# A nanobody against a TetR family regulator

The target is a TetR family transcriptional regulator from Slackia heliotrinireducens.

Target sequence: MARKRNEETVAAIRKAAFEIMLESGYVACTYTELAKLTGIPRTTVQHYLPEKNMIANEFMSCIAELCLQHGRMLAGEDQRPVVVYFLTGQTSHGLYYSTPGLRQFLLDVSASRDLQYAVTPDFYDWYLQMQDIEAPDVCDSVQDAMTFDNGGVYEVHYKCIKDGRVPNIAFLNRRALETLAGIMGVSSEEFDDVVKRYSIDNDTLLKAGAELAAKLRP

Starting nanobody, numbered sequentially along the chain: QVQLQESGGGLVQAGGSLRLSCAASGNVFGIKETGWYRQAPGKERELVASISRIGATKYADSVKGRFTISRDNAKNTVYLQMNSLKPEDTAVYYCAASTTSGYYGRPLLEEEYDYWGQGTQVTVSS

Predicted complex (target, then binder):
Amino acid sequence: MARKRNEETVAAIRKAAFEIMLESGYVACTYTELAKLTGIPRTTVQHYLPEKNMIANEFMSCIAELCLQHGRMLAGEDQRPVVVYFLTGQTSHGLYYSTPGLRQFLLDVSASRDLQYAVTPDFYDWYLQMQDIEAPDVCDSVQDAMTFDNGGVYEVHYKCIKDGRVPNIAFLNRRALETLAGIMGVSSEEFDDVVKRYSIDNDTLLKAGAELAAKLRP
Amino acid sequence: QVQLQESGGGLVQAGGSLRLSCAASGNVFGIKETGWYRQAPGKERELVASISRIGATKYADSVKGRFTISRDNAKNTVYLQMNSLKPEDTAVYYCAASTTSGYYGRPLLEEEYDYWGQGTQVTVSS
Repeated sequence: MARKRNEETVAAIRKAAFEIMLESGYVACTYTELAKLTGIPRTTVQHYLPEKNMIANEFMSCIAELCLQHGRMLAGEDQRPVVVYFLTGQTSHGLYYSTPGLRQFLLDVSASRDLQYAVTPDFYDWYLQMQDIEAPDVCDSVQDAMTFDNGGVYEVHYKCIKDGRVPNIAFLNRRALETLAGIMGVSSEEFDDVVKRYSIDNDTLLKAGAELAAKLRP
Repeated sequence: QVQLQESGGGLVQAGGSLRLSCAASGNVFGIKETGWYRQAPGKERELVASISRIGATKYADSVKGRFTISRDNAKNTVYLQMNSLKPEDTAVYYCAASTTSGYYGRPLLEEEYDYWGQGTQVTVSS
């Protein structure tokens, strides 16, 4: 009884939150709106979700998983981690720019360091796992490179969304990955070849993004 | 708070298979990483496998190729499929969850797991 009710309550909160974030972004996803959509008292919603950024983390993680599946499909026979990661990142940006709600969500994240840091490690860990790398002694330069890349990417998104335009997604993902790929042992020549071979134009990415966005509906 | 419940342990002959389940309930939205630990009699508890929210997995060298960790987010459940079991795999297996992720490829330390299950016994007879 209690476990089944708990699962139903969690599912209802997740569904409502995802609907709001898909339609209107993160800032619109308030405890008041969650309570309104679910019929669950606000205090109960807060009990299950004491920090709202955790639901944003779950939303972005679901997007990341969906984009990874798509990136693996696009990579075909070439499953090198750098290829899959580059395709996944482009897919992810295409998805976020594909609808007004997702663009607003990306703007909300780009304006919040707390949200940016809540989700970033999952992609990095995935990249290292794909390379079968155990890296218990992560040095400061790797951390600084990730901070630099992440900060730059979110600043570009912030400015582009405020200006009403879509950045060159392939170029942005090349820039975001270039330093990390080098640190992880991908030569400049190999990286240039990956970029040349696997860059996808914005229109293609936006079309794929719109199709993937339909799959995010609970 | 988060509650973790393991199931699927038991007695099995060497070469056999078991599937462990770890069902999470309560405030599950904050869970970023789930792992399986094991502790054999007279030994320290050790990480067996872990999985992040986006499916990044890690395995102890002793189980690579034999064990597979996976998750079902709709059920808030993480699974450990254990194949080709050896007597050395005999242990109490614990599910653990953290609201902290392994950052920059660093695996989580045991003390960084915030929530622990009660454990389930796996016994592999020779």

All structures and binding effects here were computed, and none was measured.

## The binder's CDR loops

For the mutant with F29->M in CDR1 and G102->E and G105->K in CDR3, the interface was predicted to bind worse than that of the starting design, which served as the reference. Neither had a reliable pose on the target, so no contact could explain the difference.

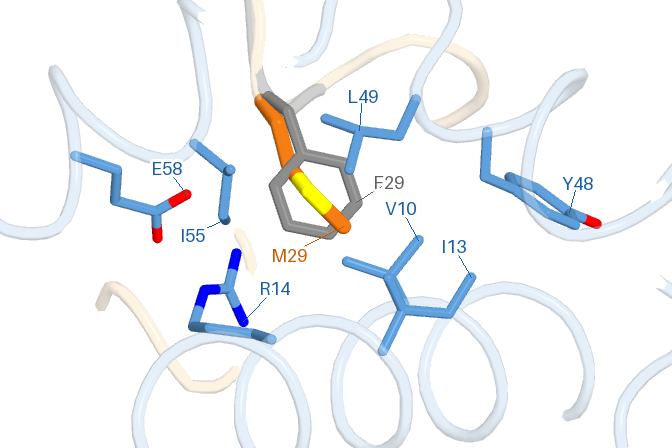
F29->M beside target V10, I13, R14, Y48, L49 and I55, with the old side chain gray, the new one orange and target residues blue. Throughout, dashed lines are the polar contacts of just the one model drawn; only those that persist from model to model count as bonds in the text.

What F29->L and G30->L in CDR1 did, together with G55->D in CDR2, was reduce predicted binding. Replacing glycines restricts a loop's shape, but without a dependable pose that cost remained a guess.

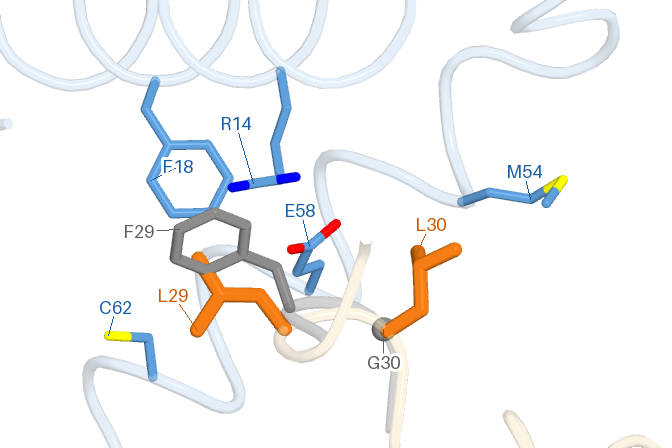
F29->L and G30->L near target R14, F18, M54, E58 and C62, with the old binder laid onto the new pose.

As a result of F29->Q, Y103->E and Y104->E, computed affinity was lost. Aromatic side chains in CDR1 and CDR3 had given way to polar or acidic ones, leaving less nonpolar surface to bury. The binding position stayed uncertain.

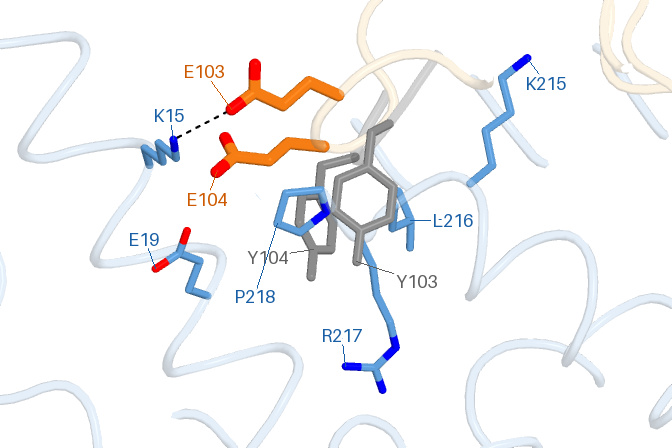
Y103->E and Y104->E near target K15, E19 and K215 to P218, with the old binder laid onto the new pose.

After R106->L, predicted affinity was reduced. This edit removed a positive charge from CDR3, though no trustworthy contacts showed what that charge had been doing.

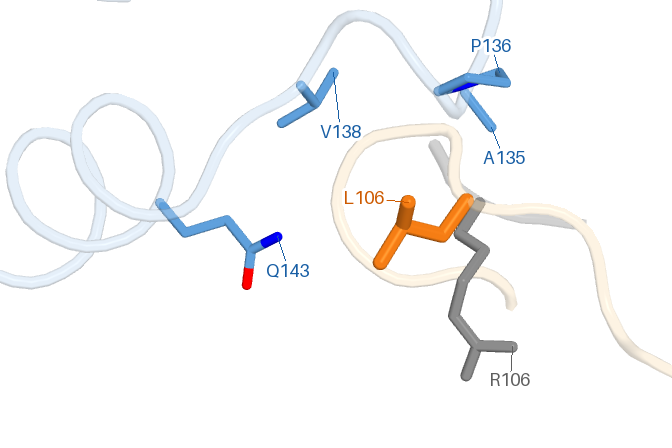
R106->L beside target A135, P136, V138 and Q143.

For the S101->E and Y104->N mutant, the modelled interface bound worse. CDR3 had gained an acid and lost an aromatic ring, and the nanobody still found no settled place on the target.

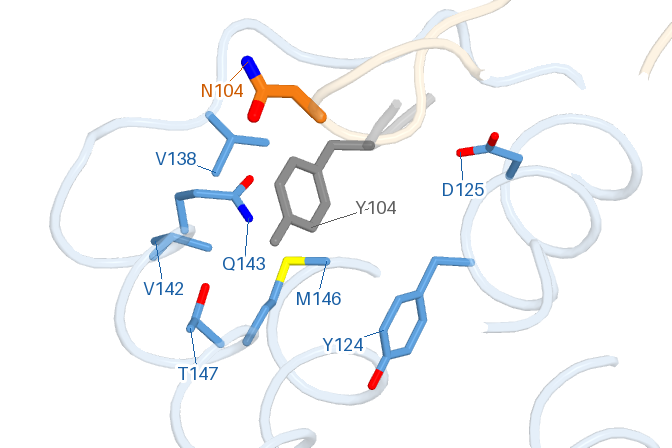
Y104->N among target Y124, D125, V138, V142, Q143, M146 and T147.

The effect of F29->Y and K32->N was to reduce expected binding. These edits added a hydroxyl to CDR1 and removed a positive charge, but the pose was too uncertain to blame either. The starting design remained the reference.

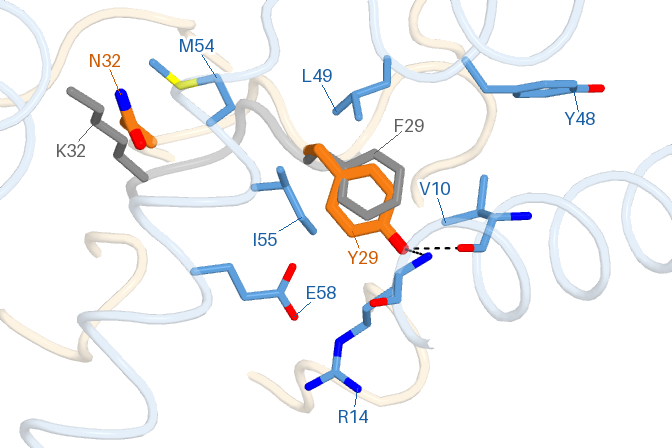
F29->Y and K32->N near target V10, R14, Y48, L49, M54, I55 and E58.

## CDR2 and the target surface around S61

With R53->L in CDR2 and G102->S in CDR3, predicted affinity was neither appreciably gained nor lost. A pose did emerge, in which binder L53 rested against target N57 and binder S102 grazed target D122 and D125. The edits were not kept.

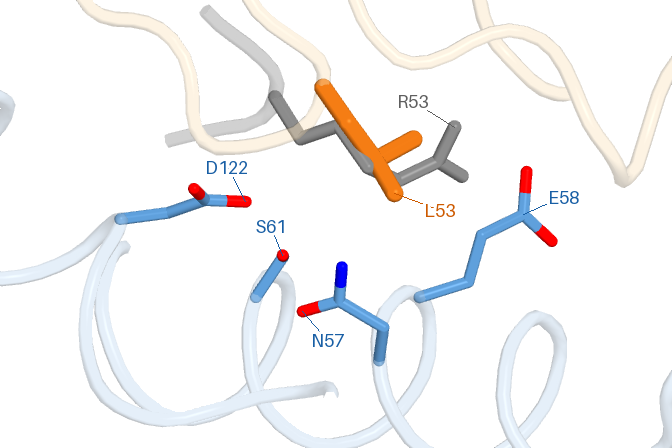
R53->L beside target N57, E58, S61 and D122.

After R53->A alone, computed affinity improved, and this mutant became the reference. The arginine design had lacked a reliable pose, whereas the alanine sat lightly against target S61, E65 and D122. With so little contact of its own, alanine probably helped by making room for the neighbouring residues to settle. Arginine might have seemed a natural partner for those acids, but its bulk may have mattered more than its charge.

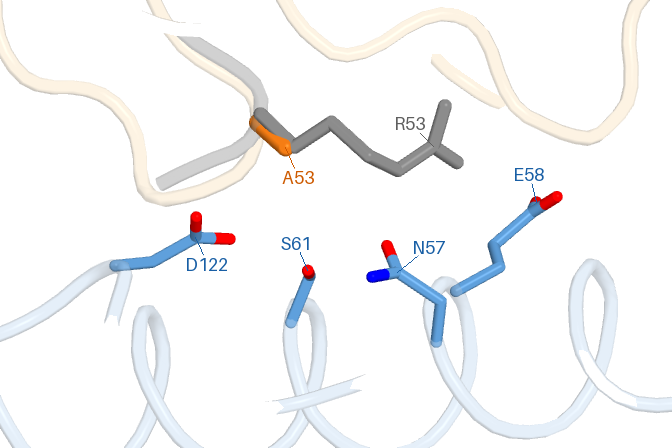
R53->A beside target N57, E58, S61 and D122.

## Contacts along the target's helices

For the mutant combining F29->L, I54->N and A56->L, the interface was predicted to bind far worse. In the reference, binder F29 had filled a largely nonpolar patch formed by target V10, I13, R14, Y48, L49 and I55. Binder I54 had lain against target S61, A64, D122 and F123, and binder A56 against target W126. The mutant had no dependable pose. Burying polar asparagine in place of isoleucine was a plausible cause, although the edits could not be separated.

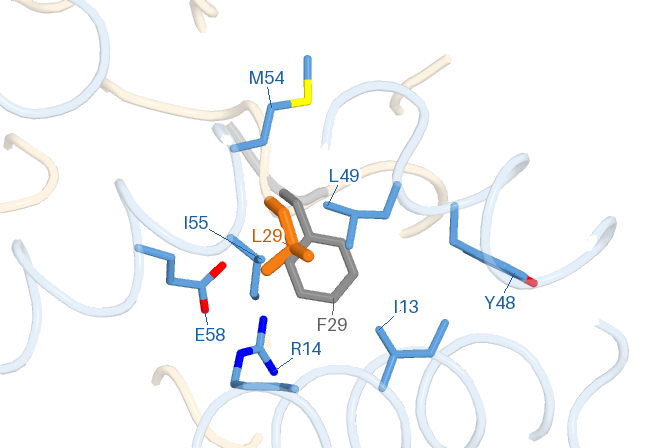
F29->L near target I13, R14, Y48, L49, M54, I55 and E58, with the mutant laid onto the earlier pose.

What R106->K did was leave predicted binding about as it was. The binder's arginine had leaned on target A135, while the lysine only brushed target D137. This CDR3 position seemed to tolerate either basic side chain, and the reference kept arginine.

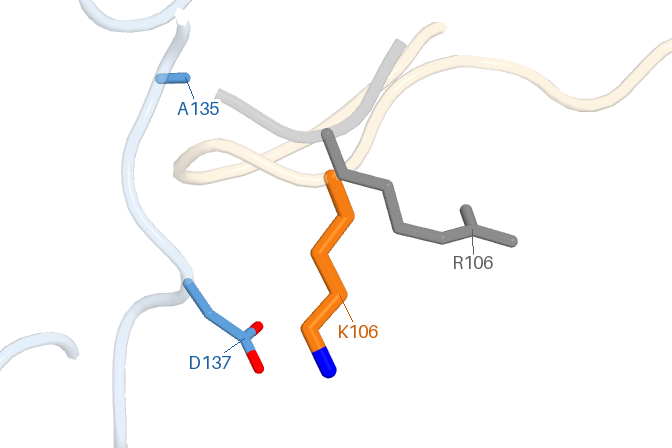
R106->K beside target A135 and D137.

As a result of G30->L, K58->G and Y104->R, a great deal of computed affinity was lost. Binder G30 and K58 had made only glancing contact with target M54 and Q129, respectively. Binder Y104 had done more, packing against target Q143 and M146 while its backbone hydrogen-bonded to target D125. No reliable pose survived. Losing the ring or crowding the glycine's position could each have contributed.

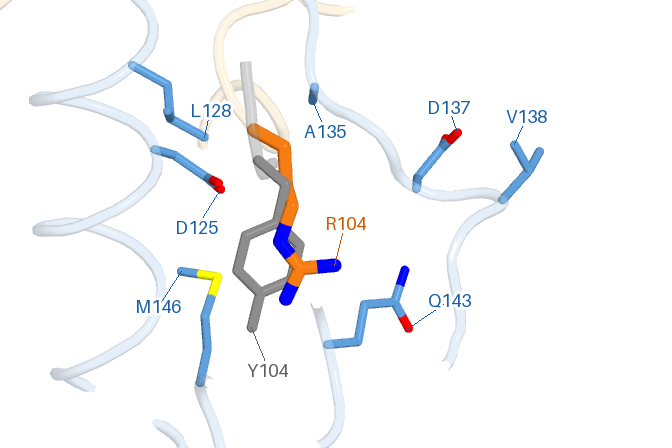
Y104->R among target D125, L128, A135, D137, V138, Q143 and M146.

After F29->I and G102->V, predicted affinity improved, and both edits entered the reference. Binder I29 retained target V10, L49 and I55, gave up I13, R14 and Y48, and reached M54 and E58. Next door, the backbone of binder G30 gained a hydrogen bond to target E58. Binder V102 only skimmed target D125, as the glycine had. The branched isoleucine may have reseated CDR1 while keeping the patch covered, but its contribution was not isolated.

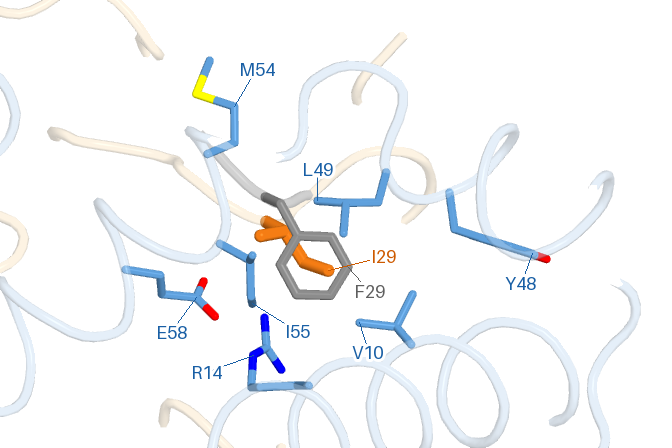
F29->I among target V10, R14, Y48, L49, M54, I55 and E58.

For the A56->I, S98->A and T99->Y mutant, the modelled interface bound far better, making it the reference. Binder I56 met target W126 as alanine had, now offering more nonpolar surface to the indole ring. In CDR3, Y99 packed against target M54, which threonine had scarcely reached, and position 98 had no consistent contact before or after. Binder V102 also settled against target P121 and D125, while the backbone of binder G105 lost its hydrogen bond to D125. Fuller hydrophobic packing probably outweighed that loss, though no single edit could take the credit.

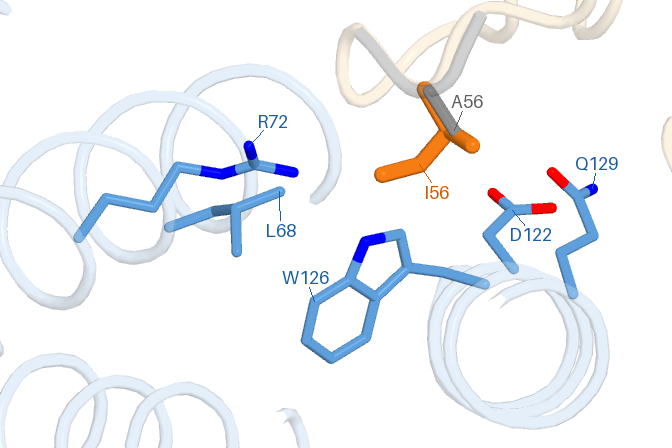
A56->I near target L68, R72, D122, W126 and Q129.

## The target segment from P121 to Q129

The effect of V102->S was to reduce predicted binding. Serine stayed against target D125 but lost valine's contact with target P121. Binder Y104 also left P121, and the bond between binder G30 and target E58 disappeared. The backbones of binder Y103, Y104 and G105 all gained hydrogen bonds to D125, yet these did not compensate. Nonpolar cover over the proline appeared to be worth more than added polar bonds, which must compete with water. Valine was retained.

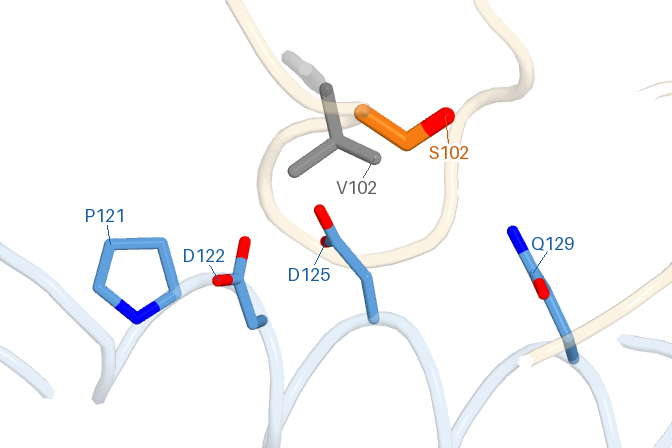
V102->S beside target P121, D122, D125 and Q129.

As a result of G30->I, I56->S and S101->A, expected affinity fell sharply. In the reference, the binder's G30 backbone had bonded to target E58, its I56 had covered target W126, and its S101 had hydrogen-bonded to target D122. The mutant could no longer be placed with confidence. Added bulk at 30, a smaller polar group at 56 and the missing hydroxyl at 101 were all possible reasons.

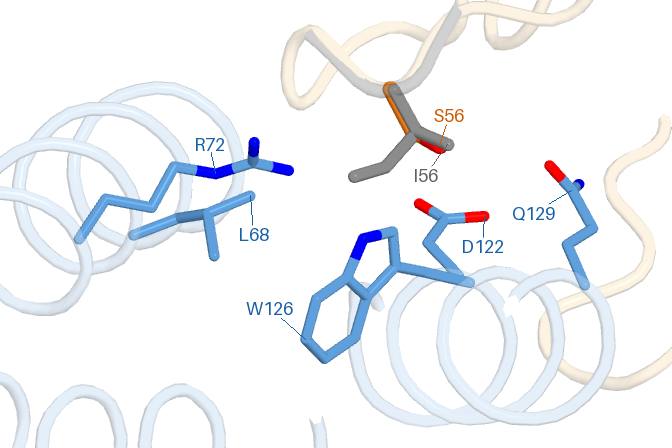
I56->S near target L68, R72, D122, W126 and Q129, with the mutant laid onto the earlier pose.

After E33->I in CDR1 and K58->R in CDR2, computed affinity improved, and both edits were kept. Binder position 33 had no lasting target contact in either form. Binder R58, like the lysine, formed a salt bridge with target D125 and lay against target Q129, so the contacts did not explain the gain. Arginine's broader charged group may have suited the aspartate, or removing E33 may have eased repulsion from this acidic surface.

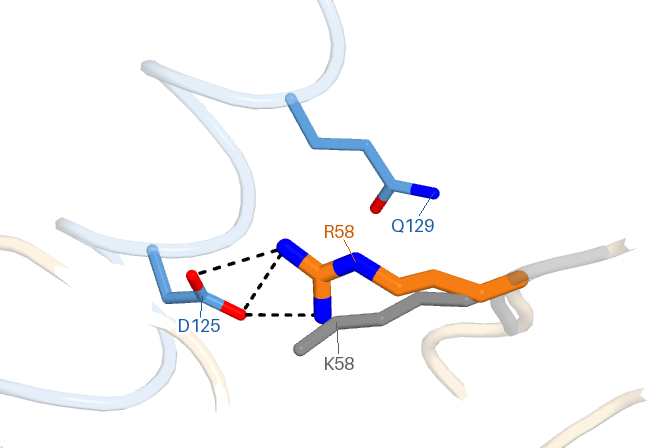
K58->R beside target D125 and Q129.

## The whole interface

That last mutant was the best design overall, with a confidently modelled interface and far better predicted binding than the start. It carried F29->I, E33->I, R53->A, A56->I, K58->R, S98->A, T99->Y and G102->V.

Final sequence: QVQLQESGGGLVQAGGSLRLSCAASGNVIGIKITGWYRQAPGKERELVASISAIGITRYADSVKGRFTISRDNAKNTVYLQMNSLKPEDTAVYYCAAAYTSVYYGRPLLEEEYDYWGQGTQVTVSS

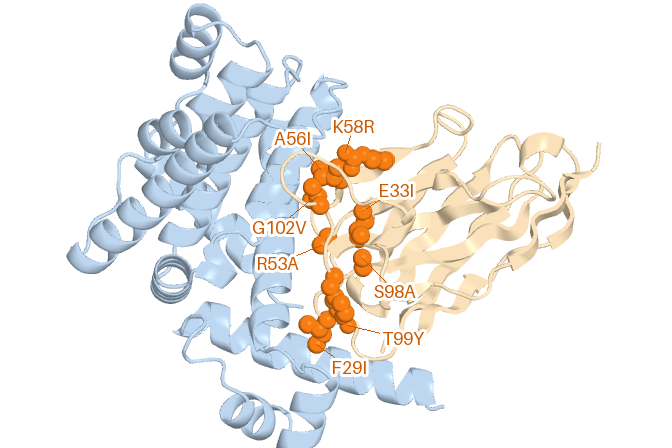
The final complex, with the target pale blue, the binder pale orange and side chains that differ from the start as orange spheres.

The predictions favored nonpolar side chains on several target patches. Binder I29 ended up against target V10, I13, R14, L49, M54 and I55, flanked by binder V28 on V10 and binder Y99 on M54. Binder I54 covered target S61, A64, D122 and F123, binder I56 covered target W126, and binder V102 covered target P121 and D125.

Around these, the models favored basic or hydrogen-bonding partners for the target's acids. Binder K32 and S101 engaged target D122, binder R58 paired with target D125, and framework R71 paired with target E65. The binder's G30 backbone bonded to target E58. Further hydrogen bonds tied binder G26 to target N6, K32 to the target's A118 backbone, T57 to target Q129, and framework N73 and N76 to target R14, although several of these binder positions were never varied.

Single edits gave the clearest advice, with the predictions favoring alanine over arginine at binder position 53 and valine over serine at 102, even when serine brought extra hydrogen bonds. More tentatively, because these edits came only in combinations, they favored avoiding bulk at 30, polar replacements at 54 and 56, and loss of the tyrosine at 104.